Q: The target is the RCK C-terminal domain of the uncharacterized transporter CE2102 from Corynebacterium efficiens.

Target sequence: AKNAGVAVQELTGRRVRVTRDDLPAISNIPELLDLEVIVSRVERRGQHDQFIPEEGDRTRLGDILTVVGSDDELERAVGLLGE

Starting nanobody, numbered sequentially: QVQLQESGGGLVQPGGSLRLSCAASGFTFDSHQMSWVRQAPEKGLEWVSTINKAGSVTYYKDSVKGRFTVSRDNAKNTLYLQMNSLKPEDAAQYYCARRLSRDSPLFDPSGLLRGQGTQVTVSS

Here is the predicted structure of the unmutated complex.
């Protein structure tokens, strides 16, 4: 949905598959890559369940991250993290 | 014009230490994450370390973690790399690097603008 007369950025979720094996701890990803996003969920390859990342948790190749942010920030996140 | 000038390289014995410096100019230094990358003979460029804008969050290639420390002094527009317990495999040309754009890869040399480098040689 679009902003209705107030400068409020709408946030959405995007599922991003991790295609890199060189990423830092998930909690540090936004600040190190200068992304205004939050990683809300992680789904390990080969598992059906999602979990909320905790401090220190890291990605693995093939993880699906649920990333929340503005459309512009999500496009940037997709380009930097995977696809 | 962006300029990155590395210094502090040299010849050191295995187990020794070196501190690299990088003087930055031509851009707002404290608005950019900064990285160190290196290139050994007959090898491609290799990412080594990255530090956020404020200097409060760092990330390292696994093989240097615990031995290298990246830091920055934003008042002096300077990036540092303290290298301890140096090994022969650390010998390389070391480059200070800045992200080409906000959309460029940060942990991959292909997305980085680098200086001319400083040589680190490790031999007995």
């Amino acid at each position: 949905a679009k902003n209705a007369g107030v400068a409020v950025q709408e946030l959405t979720g995007r599922r991003v598959r991790v295609t890199r094996d060189d990423l830092p701890a998930i909690s540090n990803i936004p600040e190190l890559l200068d992304l205004e996003v939050i990683v809300s969920r992680v789904e390990r390859r080969g598992q059906h369940d999602q979990f909320i990342p905790e401090e220190g948790d890291r990605t693995r190749l093939g993880d699906i991250l649920t990333v929340v942010g503005s459309d512009d920030e999500l496009e940037r996140a997709v380009g930097l993290l995977g696809e | 014009q962006v300029q990155l000038q590395e210094s502090g390289g040299g010849l050191v014995q295995p187990g020794g230490s070196l501190r690299l410096s990088c003087a930055a100019s031509g851009f707002t230094f404290d608005s950019h994450q900064m990285s160190w990358v290196r290139q050994a003979p007959e090898k491609g460029l290799e990412w080594v370390s990255t530090i956020n804008k404020a200097g409060s969050v760092t990330y390292y290639k696994d093989s240097v973690k615990g031995r290298f420390t990246v830091s920055r002094d934003n008042a002096k527009n300077t990036l540092y790399l303290q290298m301890n317990s140096l090994k022969p495999e650390d010998a390389a040309q070391y480059y200070c690097a800045r992200r080409l754009s906000r959309d460029s890869p940060l942990f991959d040399p292909s997305g980085l603008l680098r200086g001319q480098g400083t040589q680190v040689t490790v031999s007995s």

A: Every structure and binding verdict here comes from computation rather than experiment.

Q: What does the binder substitution V57P do?

A: It is predicted to be strongly deleterious. V57, in CDR2, rests against target N28 and L32, and the variant has no reliable placement. Proline restricts the backbone and removes its amide hydrogen, which may distort this segment.

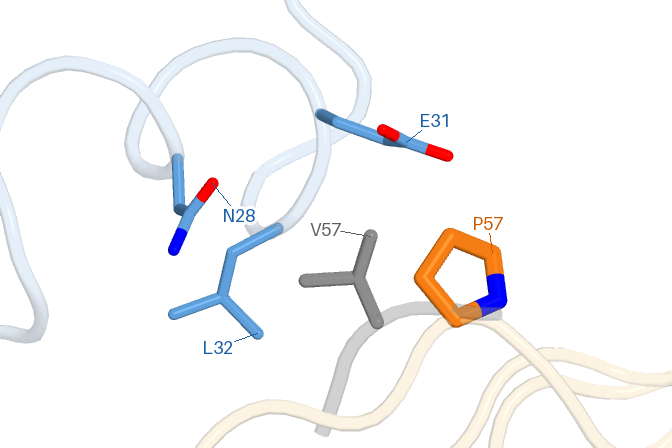
V57P beside target N28, E31 and L32, with the old side chain gray, the new one orange and the target blue. Throughout, dashed lines are the polar contacts of just the one model drawn; the text counts only contacts that most of the models share.

Q: What about V57F+R102G?

A: This is expected to be a much weaker binder. R102, in CDR3, forms salt bridges with target D34 and E73 and hydrogen-bonds to the D34 backbone. Glycine removes that side chain, while phenylalanine may crowd position 57. No dependable complex emerges, and the effects cannot be separated.

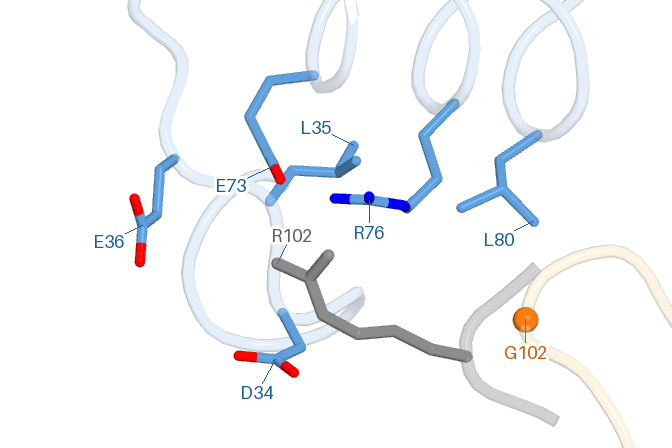
R102G overlaid on the earlier pose, near target D34, E73 and R76.

Q: And K53R?

A: By the model, it is far less likely to bind. K53, in CDR2, forms a salt bridge with target D34, whereas the arginine variant docks unconvincingly. The charge is unchanged, so lysine's size or shape probably matters.

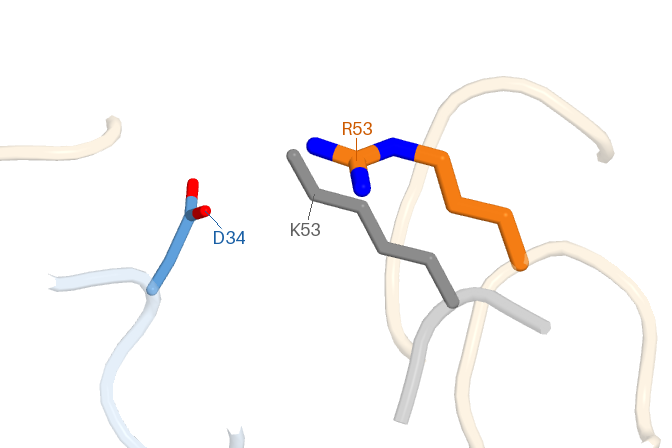
K53R beside target D34.

Q: How does N52S fare?

A: It is predicted to be highly beneficial and becomes the incumbent. In CDR2, N52 hydrogen-bonds to target E31. Serine instead nestles against E31 and L32, while binder S56 gains a hydrogen bond to E31 and binder F107 reaches L32. The smaller residue may let the loop settle better.

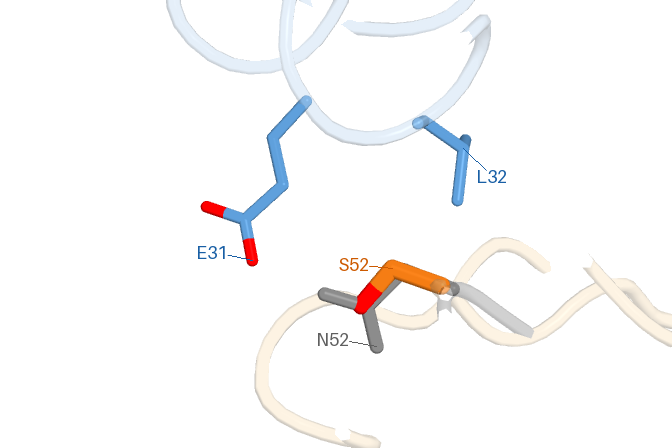
N52S with target E31 and L32.

Q: What happens with Q33G+R102H?

A: The pair is predicted to be very harmful. Q33, in CDR1, only grazes target E31 through D34, while R102 supplies salt bridges that a mostly uncharged histidine would struggle to keep. With no trustworthy pose, neither substitution can be blamed alone.

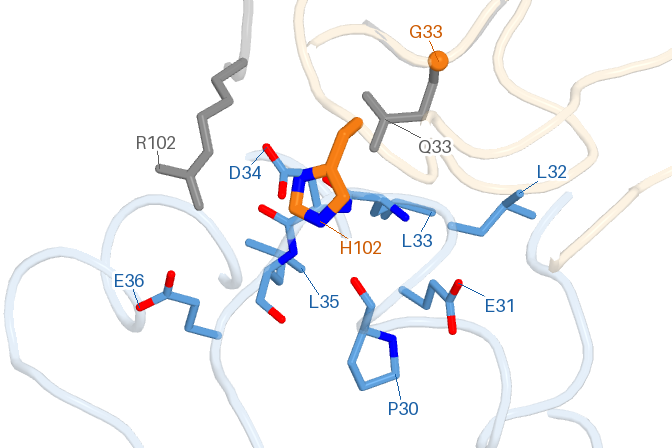
Q33G+R102H overlaid on the earlier pose, along target P30 through E36.

Q: What does V57T give?

A: A much weaker binder is expected. The incumbent's valine touches target N28, E31 and L32. Threonine is similar in size but trades a methyl for a hydroxyl, and placement becomes uncertain. Together with the proline result, this suggests a need for a nonpolar side chain on an ordinary backbone.

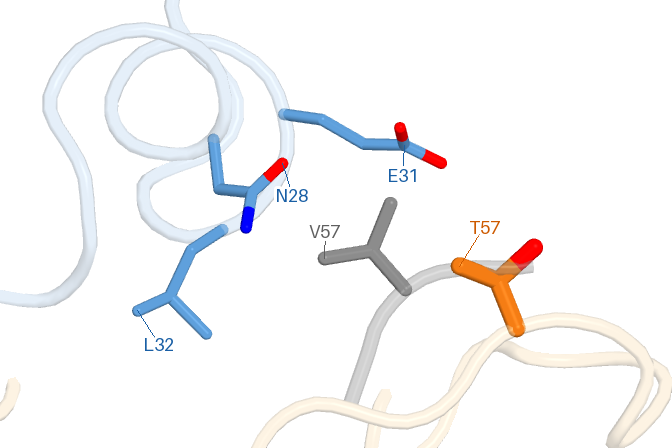
V57T near target N28, E31 and L32.

Q: And Q33V+L106P?

A: This step is predicted to be beneficial, and both substitutions carry forward. Position 33 stays at the fringe, and P106 in CDR3 keeps leucine's contact with target L33. Binder P105 now meets target R20 and L80, although binder R102 and F107 lose packing against D34 and L32, respectively. Proline may reshape the loop, but this step alone cannot assign credit.

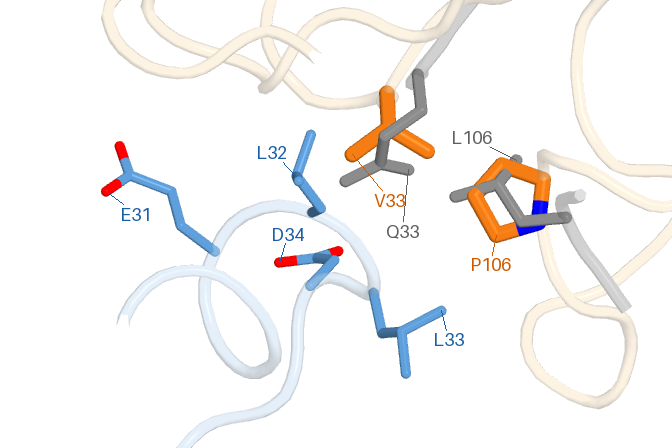
Q33V+L106P with target E31 through D34.

Q: What comes of F107P?

A: Binding becomes far less likely, by the model. The CDR3 phenylalanine covers target P24 and L33, whereas proline makes no lasting contact. Binder P105 loses its hold on target R20 and L80, and P106 shifts from L33 to L80, suggesting that the ring anchors this stretch.

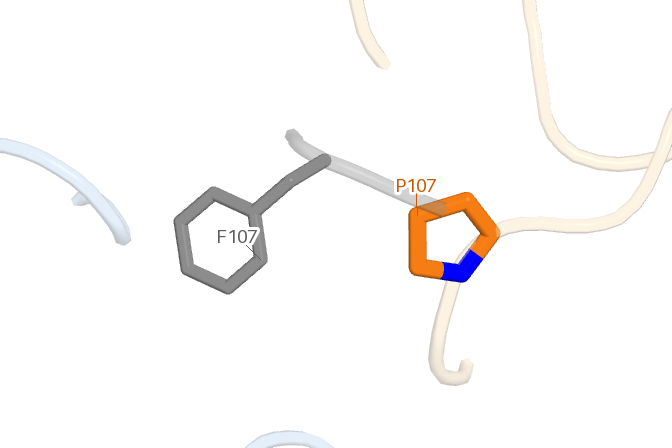
F107P with the old binder overlaid on the new pose and no target residue near enough to draw.

Q: How about P106F?

A: It is predicted to be strongly deleterious. Phenylalanine still touches target L33, and binder R99 gains a salt bridge to D34. However, binder P105 loses target R20 and F107 loses target P24, so proline's value may lie in positioning its neighbors.

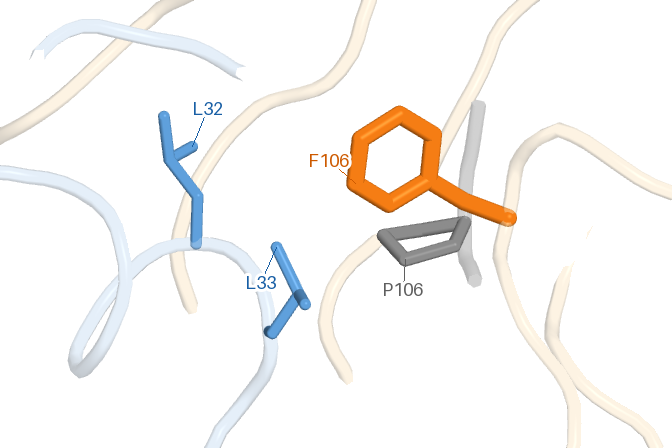
P106F beside target L32 and L33.

Q: What does the reversal V33Q do?

A: It is predicted to be neutral, so the incumbent keeps valine. Either residue only brushes the target, although some CDR3 contacts shift. This points to L106P as the source of the earlier paired gain.

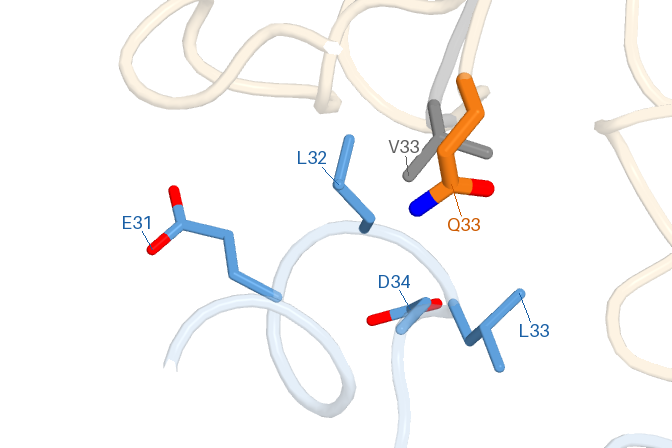
V33Q near target E31 through D34.

Q: And R99V+F107Y?

A: The variant is expected to bind much more weakly. Valine cannot reproduce the side-chain hydrogen bond from R99, in CDR3, to the target L33 backbone. Tyrosine adds a hydroxyl to a ring lying against nonpolar target P24 and L33. Either could be responsible, and there is no credible complex to inspect.

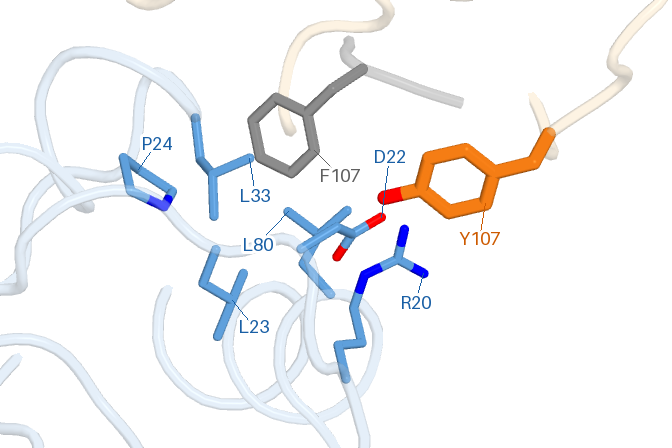
F107Y overlaid on the earlier pose, near target L23, P24 and L33.

Q: How does Y59F+P106L compare?

A: It is predicted to be very harmful. F59, in CDR2, still lies against target L23, P24 and L32 but lacks tyrosine's hydrogen bonds to the D22 and L23 backbone. L106 retains target L33, while binder P105 loses R20 and L80. The missing hydroxyl and a looser CDR3 may both contribute.

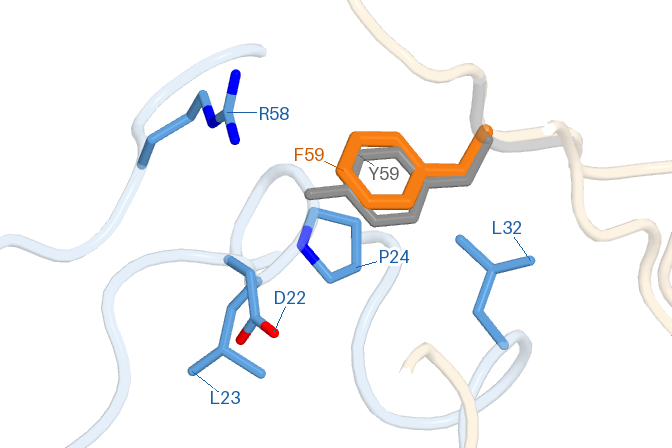
Y59F with target D22, L23, P24, L32 and R58.

Q: What about R102Q?

A: This substitution is predicted to be harmless, though it is not kept. Arginine's salt bridges to target D34 and E73 disappear, but so does its like-charge encounter with target R76. Glutamine hydrogen-bonds to R76 instead, plausibly an even trade.

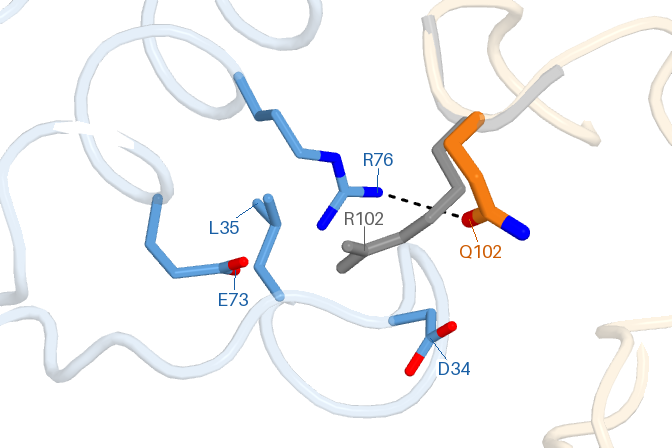
R102Q among target D34, L35, E73 and R76.

Q: And T58V?

A: By the model, binding is about as likely as before, and the incumbent stays. Both side chains at this CDR2 position merely skim target L32, which probably explains the indifference.

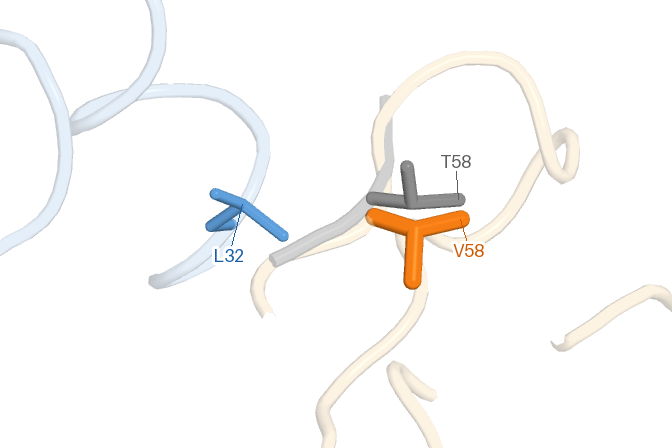
T58V beside target L32.

Q: What does P105S do?

A: It is expected to give a stronger binder and becomes the incumbent. In CDR3, proline leans on target R20 and L80, whereas serine only grazes L80. Those contacts do not explain the gain, though a freer backbone might help.

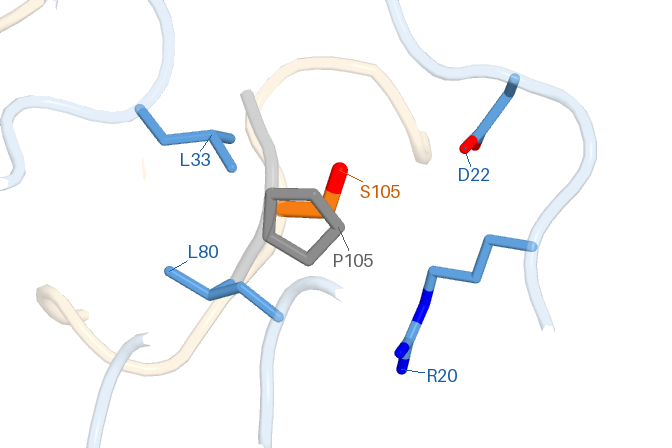
P105S near target R20, D22, L33 and L80.

Q: How does Y59V+F107M fare?

A: The pair is predicted to be deleterious. V59 keeps target P24 and L32 but loses the backbone hydrogen bonds. The incumbent's F107 spans target D22, P24, L32 and L33, while methionine reaches only D22. New contacts from binder T50 and S52 apparently fail to offset the combined loss.

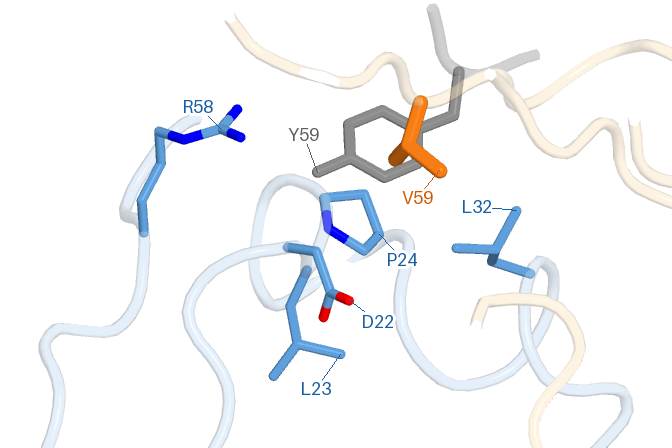
Y59V with target D22, L23, P24, L32 and R58.

Q: What happens with S52Y?

A: The model makes it far less likely to bind. Serine sits against target E31, and the tyrosine variant finds no convincing fit. Since serine also outperforms asparagine, space here seems limited.

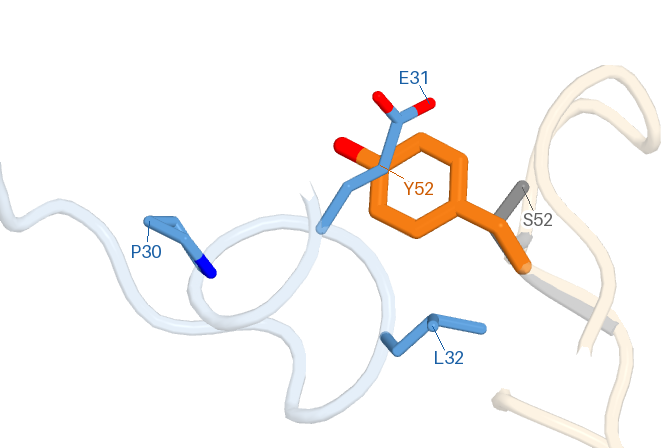
S52Y overlaid on the earlier pose, near target P30, E31 and L32.

Q: And D103T?

A: It is predicted to be neutral and is not retained. D103, in CDR3, forms a salt bridge with target R76 in the starting design but only brushes R76 and L80 in the incumbent. Threonine skims L80, so little appears to be at stake.

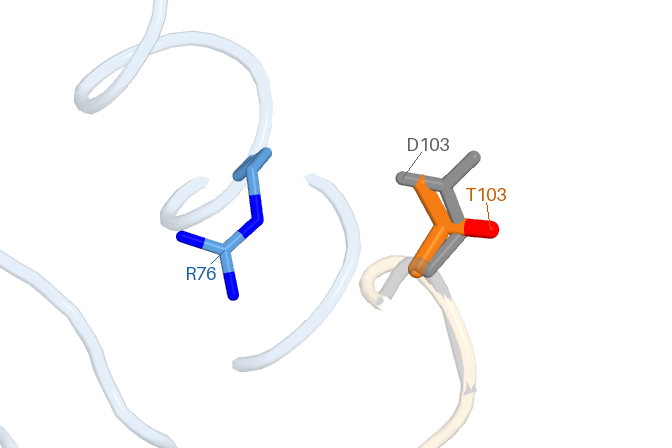
D103T beside target R76.

Q: Which design is best overall?

A: The one carrying Q33V+N52S+P105S+L106P, which has a confidently modelled interface and is expected to bind much more strongly than the start.

Its sequence: QVQLQESGGGLVQPGGSLRLSCAASGFTFDSHVMSWVRQAPEKGLEWVSTISKAGSVTYYKDSVKGRFTVSRDNAKNTLYLQMNSLKPEDAAQYYCARRLSRDSSPFDPSGLLRGQGTQVTVSS

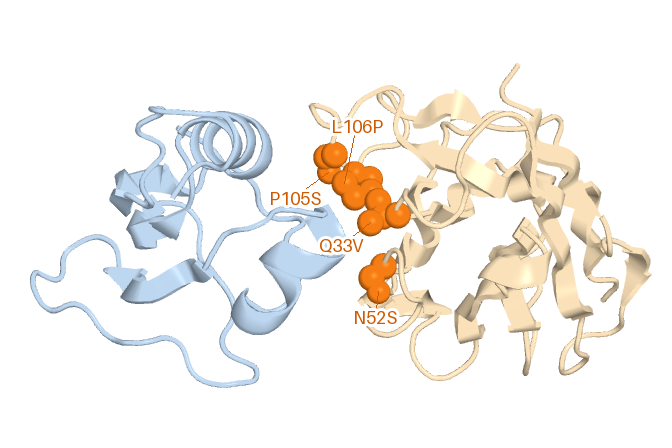
The final complex, with the target pale blue, the binder pale orange and the changed side chains as orange spheres.

Q: What does this target want from a binder?

A: In CDR2, the predictions favor a small S52 and hydrogen-bonding S56 beside target E31, K53 paired with target D34, and a compact, nonpolar V57 against target N28 and L32. Binder Y59 offers both a ring for target P24 and L32 and a hydroxyl for the D22 and L23 backbone.

In CDR3, they favor R99 bonding to the target L33 backbone, serine at 105, proline at 106, and an aromatic F107 over target P24, L32 and L33. Position 102 accepts arginine or glutamine, both making polar contacts, and peripheral positions 33, 58 and 103 tolerate the single substitutions tried.

They argue against bulk at 52, arginine at 53, proline or threonine at 57, phenylalanine at 106 and proline at 107. Replacing Y59 or R99 also looks risky, although that evidence comes only from paired substitutions.